# Reading a modelled interface: a minibinder against a sigma-70 factor

The target was an RNA polymerase sigma-70 factor from Balneolaceae, possibly a single domain of it; proteins of this family help RNA polymerase recognize promoters. The binder was a 66-residue minibinder. All structures and outcomes here come from a structure prediction model, and no assay has tested them.

Target sequence: MDSISDQQFSLWAKRIRNSDEQAFKAMFDATFENFVRYAWKYTKTKDSAMDIVQESFIKLWNIRERLDPAQSLKTYFYRMVKHKSLNYLRDVKIHTEDVTEMEIADSNLSILKDDDSESSKLLEPLKRWIDELPDRQQEAFKLSRYEGLTHEEIAEVMEVSPRTVNNHIGAALNHLQERYKKYKDHN

Starting design: MSLMEEILKKVKEALKLADKQGDIEKILAVLDQYIKAFSTDDPEAREKALKKVEEILKKLEEKEKQ

Predicted structure:
Amino acid sequence: MDSISDQQFSLWAKRIRNSDEQAFKAMFDATFENFVRYAWKYTKTKDSAMDIVQESFIKLWNIRERLDPAQSLKTYFYRMVKHKSLNYLRDVKIHTEDVTEMEIADSNLSILKDDDSESSKLLEPLKRWIDELPDRQQEAFKLSRYEGLTHEEIAEVMEVSPRTVNNHIGAALNHLQERYKKYKDHN
Amino acid sequence: MSLMEEILKKVKEALKLADKQGDIEKILAVLDQYIKAFSTDDPEAREKALKKVEEILKKLEEKEKQ
Repeated sequence: MDSISDQQFSLWAKRIRNSDEQAFKAMFDATFENFVRYAWKYTKTKDSAMDIVQESFIKLWNIRERLDPAQSLKTYFYRMVKHKSLNYLRDVKIHTEDVTEMEIADSNLSILKDDDSESSKLLEPLKRWIDELPDRQQEAFKLSRYEGLTHEEIAEVMEVSPRTVNNHIGAALNHLQERYKKYKDHN
Repeated sequence: MSLMEEILKKVKEALKLADKQGDIEKILAVLDQYIKAFSTDDPEAREKALKKVEEILKKLEEKEKQ
């Protein structure tokens, strides 16, 4: 998903706080599938991810009058979805190593492999090198690349300092750079 | 030439330059835009992806002149 602007989320938040059902529906329609993809990295099935995101929207509506106008709705909702997804995993003790983001990327990139270019040959190694990242580095990196969040937004979602996020993403990029250099030396 | 064919052409050109410069961040950025464009049938989303790849390619070409 291209990042929906923080300004758009701010406009929705103002209207939703005032019980504007049309703004709530607009946010749901615009973001539901992307939040399902986000939740799916934590859950075993797409159906569970859909349930979690639906529950998150229900909670947002129920608490709408208490939304803090100084706080980003975007990061608040990402954090809500993350927390509900982690609670789901704890309650059902589901194994998460096979999360679908990589499967979706593989499916989407298969046509590129057919074109025989050196650039298409990078896709499988890159996926593997990202999977090698420590959990926190991998989370920060994916929030930045796949969800389009700024480092400050990532800090709010991960509940760490922006400096910690910068360090995680920097370390992730250094790892990828090192693996890329080794790949080029042997290929 | 279809929109997806033009995106692929620009993606290949950008990846070639980013690879020559050893710029993993731009390699990743270009691949992101290709994945986004490929995962949708929406022509407006595809046009946006093309414009972003062209911006990345332009920056790579400017660095080559330095």

The starting design was built from three helices joined by loops. Residues 8 to 19 lay in the first helix, 24 to 39 in the second, and 48 and 59 in the third. The model could not place this design on the target with confidence, so its contacts could not be read. Each mutant below was compared with the incumbent, the best design up to that point.

## 1. D to E at position 19, E to D at position 25

This mutant paired two substitutions, one in helix 1 and one in helix 2, and was disfavored by the calculation. The incumbent stayed. Both residues kept their negative charge; only side-chain length changed, longer at 19 and shorter at 25. Neither design had a trustworthy placement, so contacts cannot explain the result or divide the blame.

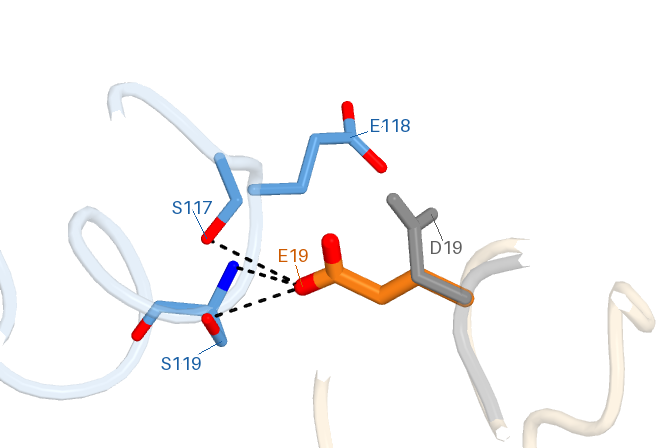
D to E at position 19, with the old side chain in gray, the new one in orange and target residues S117, E118 and S119 in blue. Throughout, dashed lines are the polar contacts of just the one model drawn; the discussion ignores those that don't recur across predictions.

## 2. L to F at position 28

Made alone in helix 2, this substitution was predicted to impair binding, and L28 was retained. Phenylalanine is greasy like leucine but bulkier and flat. The extra size may have fitted poorly, though without a reliable pose that is only an inference.

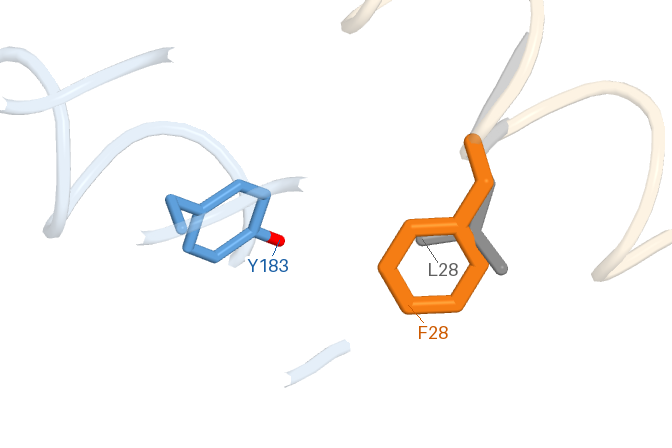
L to F at position 28, with target residue Y183 drawn.

## 3. D to K at position 19, F to M at position 38

The third mutant underperformed the incumbent in silico and was dropped. At position 19, in helix 1, a negative charge became a positive one; at position 38, in helix 2, an aromatic ring gave way to a flexible, greasy chain. The model settled on no dependable contacts for either version, and the two effects cannot be separated.

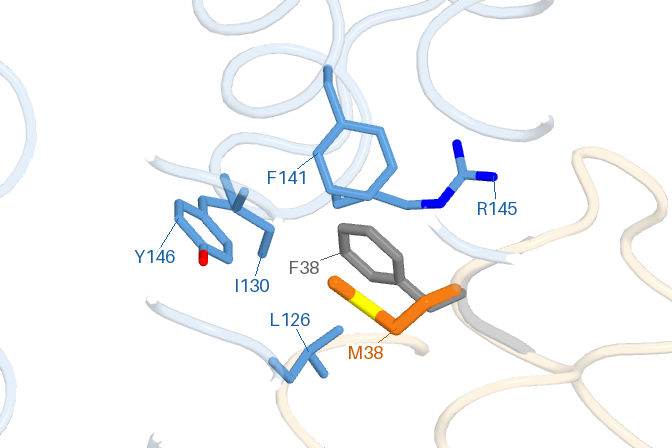
F to M at position 38, with target residues L126, I130, F141, R145 and Y146 drawn.

## 4. E to I at position 25

This single substitution in helix 2 was computed to be unfavorable, so E25 stayed. It replaced a charged side chain with a greasy, branched one. The loss of negative charge may have mattered, but no readable contact confirms it.

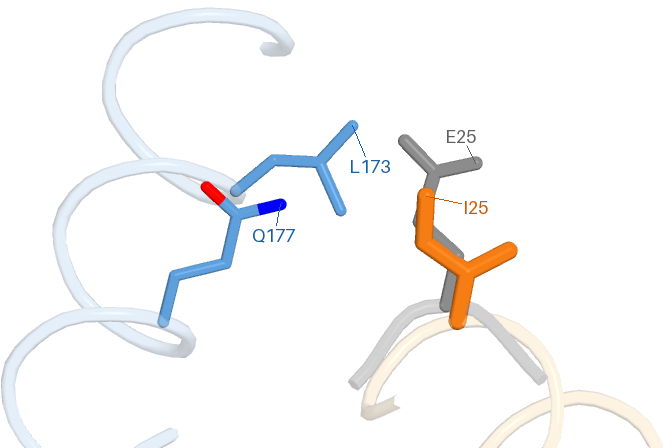
E to I at position 25, with target residues L173 and Q177 drawn.

## 5. K to Y at position 48

Here the calculation was indifferent: the mutant came out level with the incumbent, which was kept. The substitution, in helix 3, exchanged a long, positively charged chain for an aromatic one. With no confident placement on either side, the contacts offer no reason for the tie.

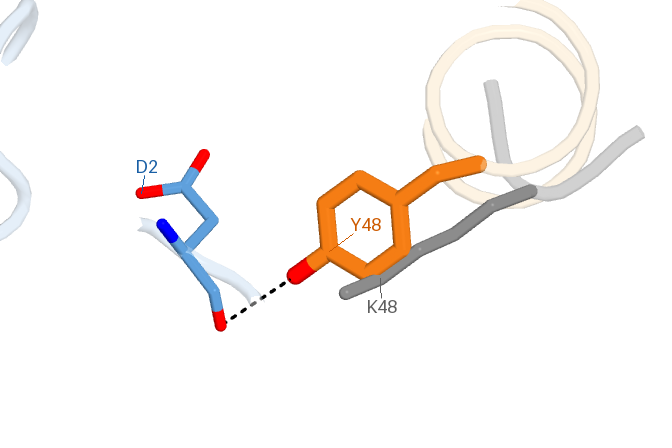
K to Y at position 48, with target residue D2 drawn.

## 6. A to S at position 29, D to N at position 32

Together, these two helix 2 substitutions were disfavored by the calculation, and neither was carried forward. The first added a small polar group; the second removed a negative charge while barely changing size. The interface was still unresolved, so it cannot be said which of them did the harm.

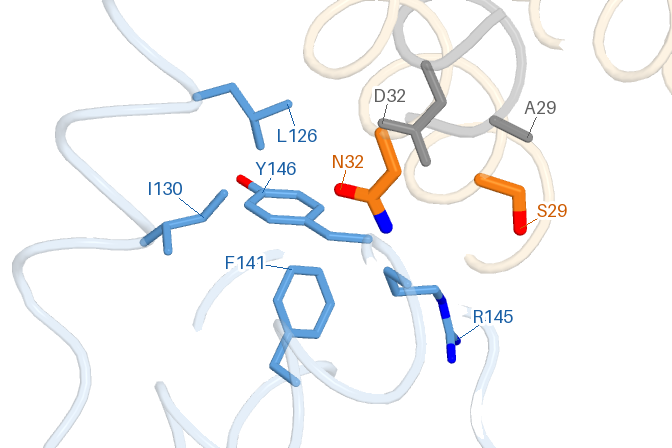
A to S at position 29 and D to N at position 32, with target residues L126, I130, F141, R145 and Y146 drawn.

## 7. I to L at position 27, S to D at position 39

This helix 2 pair outperformed the incumbent in silico, and both substitutions were carried forward. The new design also had a pose clear enough to read. L27 lay against the target's L122 and Y180, while D39 sat against the target's R37. A negative side chain beside a positive one is a plausible source of benefit, but the old contacts are unknown and the two changes were never tested apart.

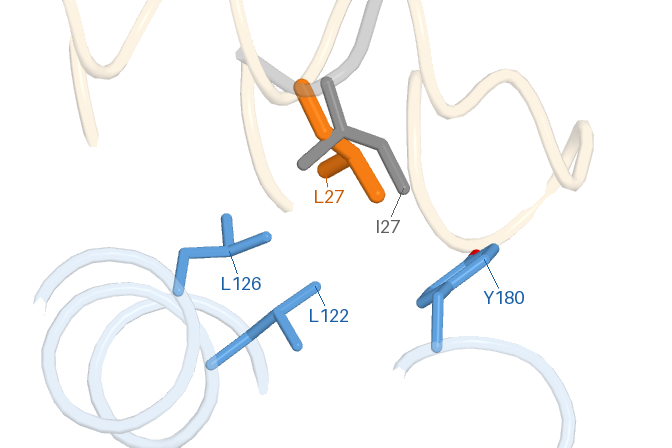
I to L at position 27, with target residues L122, L126 and Y180 drawn.

## 8. L to R at position 28, L to N at position 31

By a wide margin, this mutant was predicted to impair binding, and the incumbent held. In the incumbent, L28 nestled against the target's F141, R145 and L176, and L31 against L123, L126 and K127. The mutant lost its confident placement. Both substitutions put polar or charged groups where greasy ones had been, which probably suited this largely greasy surface badly. How much each contributed is unknown.

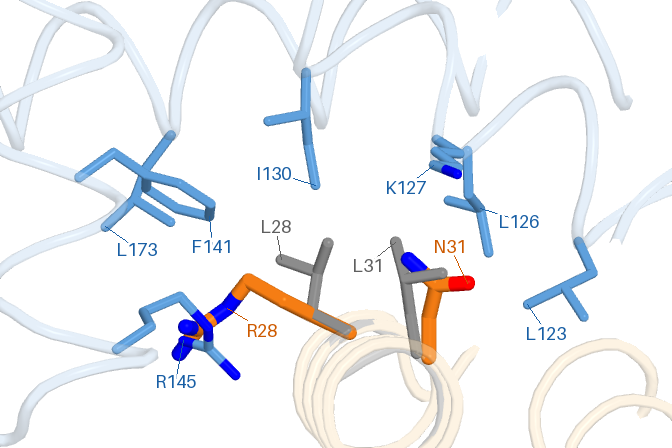
L to R at position 28 and L to N at position 31, with target residues L123, L126, K127, I130, F141, R145 and L173 drawn.

## 9. D to T at position 32, K to W at position 48

The pair was computed to be unfavorable, so D32 and K48 remained. In the incumbent, D32 formed a salt bridge with the target's R145 and also touched Y146. K48, across in helix 3, hydrogen-bonded to the backbone of the target's M1 and lay against M1 and D2. No contacts could be trusted in the mutant. Threonine carries no charge to pair with R145, a likely part of the loss and one that also fits the earlier failure of asparagine at 32, though both tests included a second change.

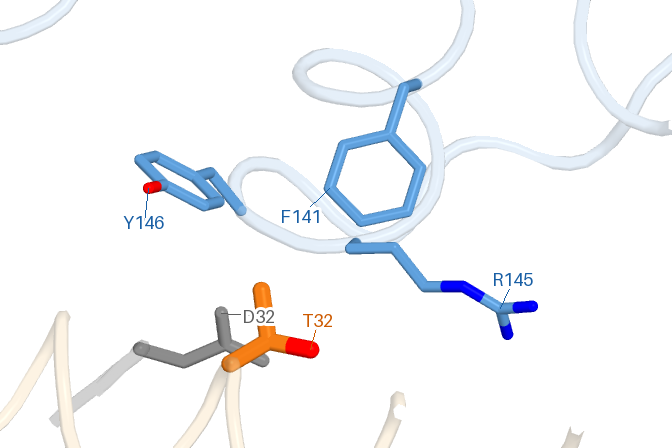
D to T at position 32, with target residues F141, R145 and Y146 drawn.

## 10. L to V at position 8, D to Y at position 19

These two helix 1 substitutions underperformed in silico, and the incumbent was unchanged. L8 had made only light contact with the target's I111 and L112. D19 was far busier: it formed a salt bridge with the target's K184, hydrogen-bonded to Y180 and rested against L122, while its backbone hydrogen-bonded to K184. The mutant had no reliable pose. Tyrosine cannot supply the negative charge facing K184, which may explain part of the drop. Charge cannot be the whole story at 19, however, since the mutant with glutamate there had also done worse.

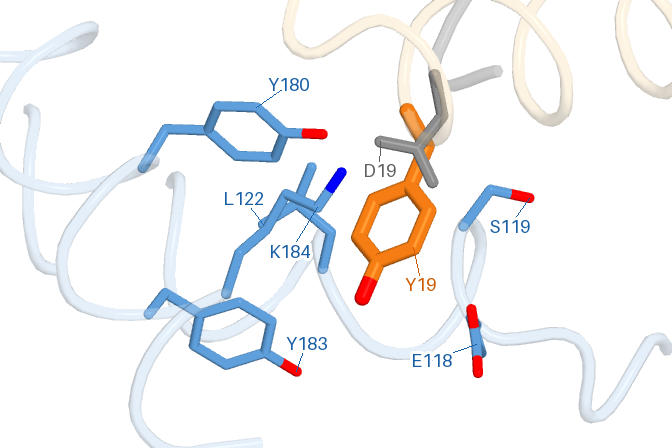
D to Y at position 19, with target residues E118, S119, L122, Y180, Y183 and K184 drawn.

## 11. K to R at position 48

This lone substitution in helix 3 was favored by the calculation, and R48 joined the incumbent. The contacts do not explain why. K48's hydrogen bond to the backbone of the target's M1 disappeared, and R48 held no lasting contact of its own. Elsewhere, L28 gained contact with the target's I130, but K36 moved up against R37, a like-charged neighbor, and D32 lost its salt bridge with R145.

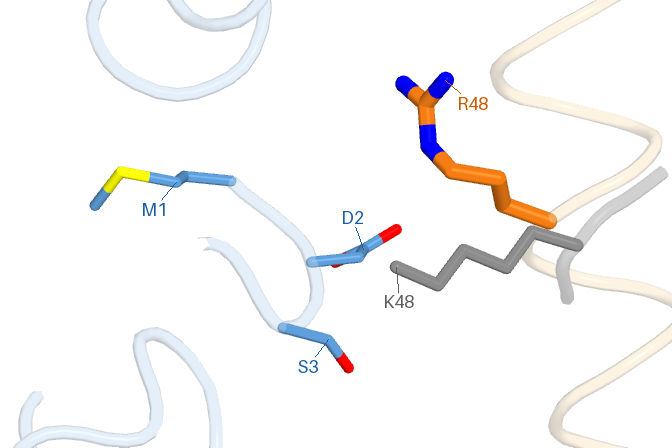
K to R at position 48, with target residues M1, D2 and S3 drawn.

## 12. Y to M at position 34

Alone in helix 2, this substitution was strongly disfavored by the calculation, and Y34 stayed. The tyrosine side chain had hydrogen-bonded to the backbone of the target's N108 while its ring lay against L112 and L123. The mutant had no confident placement. Methionine is greasy too, but it lacks tyrosine's hydroxyl and its aromatic ring, so losing the hydrogen bond is a reasonable suspect.

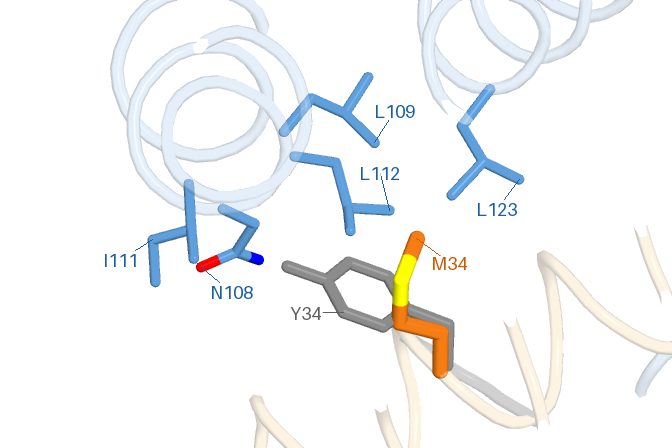
Y to M at position 34, with target residues N108, L109, I111, L112 and L123 drawn.

## 13. L to Y at position 31, K to E at position 59

This mutant was predicted to improve binding by a large margin, and both substitutions were carried forward. In helix 2, Y31 kept L31's contacts with the target's L123, L126 and K127 and added I130. In helix 3, position 59 had no steady target contact before or after. Tyrosine's larger aromatic side chain could account for the wider contact, but the pair was not separated, so Y31 cannot claim the whole gain. The salt bridge between D32 and the target's R145 also returned, while E25 lost its own with R145, and L28 let go of I130 and F141.

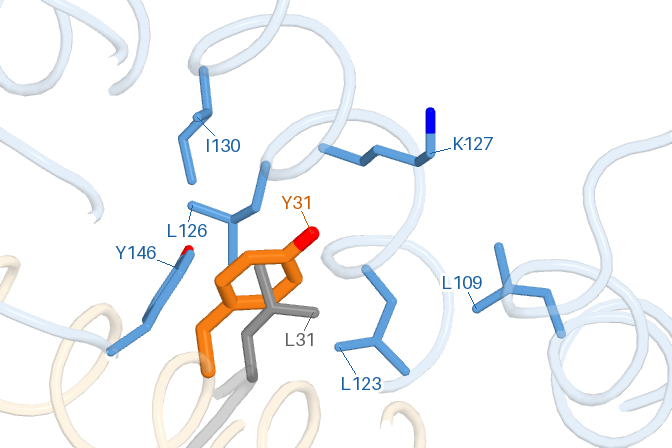
L to Y at position 31, with target residues L109, L123, L126, K127, I130 and Y146 drawn.

## 14. G to D at position 22, D to E at position 23

Changing both loop residues between helices 1 and 2 was computed to be highly unfavorable, and the incumbent kept its loop. G22 and D23 had only grazed the target's Y180, so lost contacts say little about so large a drop. The mutant had no dependable pose. Glycine has no side chain, and adding a charged one may have disturbed the loop, but the pair leaves that unproven.

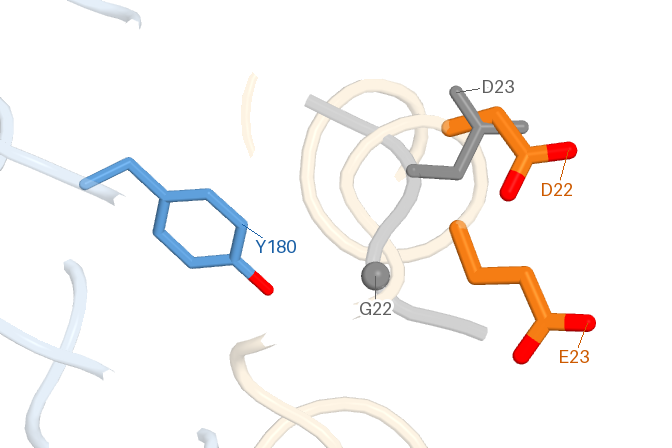
G to D at position 22 and D to E at position 23, with target residue Y180 drawn.

## 15. L to V at position 15, D to G at position 41

The calculation ranked this mutant below the incumbent, so neither substitution was kept. In helix 1, V15 still met the target's S119 and L123 and even reached L122. In the loop after helix 2, D41 had formed a salt bridge with the target's K46, which G41 could not replace. Y34 also lost its contact with L123. The missing charge pair is a plausible cause, though the smaller V15 may have contributed.

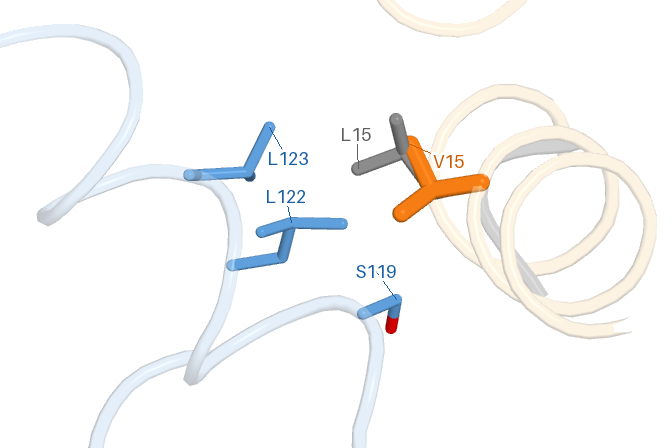
L to V at position 15, with target residues S119, L122 and L123 drawn.

## The final design

The best design was the mutant from trial 13, carrying I to L at 27, L to Y at 31, S to D at 39, K to R at 48 and K to E at 59. It was computed to be far better than the starting design, with a confident interface.

Final design: MSLMEEILKKVKEALKLADKQGDIEKLLAVYDQYIKAFDTDDPEARERALKKVEEILKELEEKEKQ

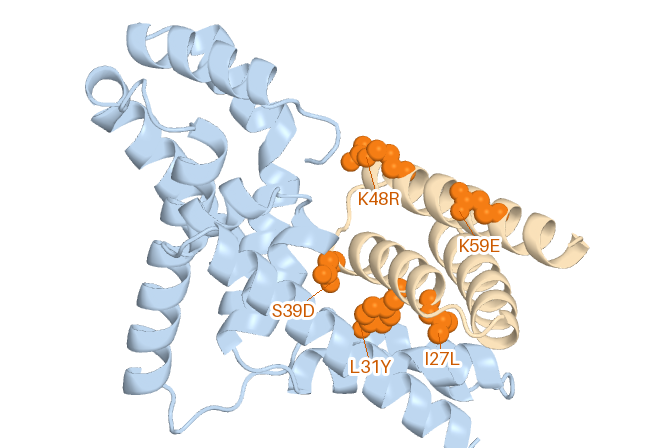
The whole final complex, with the target in pale blue, the binder in pale orange and the side chains that differ from the start as orange spheres.

## What this target wants from a binder

The predictions favor a binder whose first two helices carry the interface, with greasy and aromatic side chains at the center and acidic ones facing the target's basic residues.

At the center, position 34 wants tyrosine, the clearest lesson because methionine failed there alone. Position 31 appears to favor tyrosine and to reject asparagine, though both were tested with partners. Leucine is the best choice seen at 28: phenylalanine did worse alone, and arginine did far worse in a pair. Leucine also seems the safer choice at 8 and 15, where valine appeared only in losing pairs.

Around the edge, aspartate at 19, 32, 39 and 41 forms salt bridges in the final model with the target's K184, R145, K41 and K46, respectively. Every replacement tried at 19, 32 and 41 did worse, always alongside another change. The evidence for 39 comes from a single winning pair.

Things to avoid are polar groups in the greasy center, loss of acidic groups at the edge and, more tentatively, changes to the loop at 22 and 23. Position 48 favors arginine for reasons the contacts do not reveal.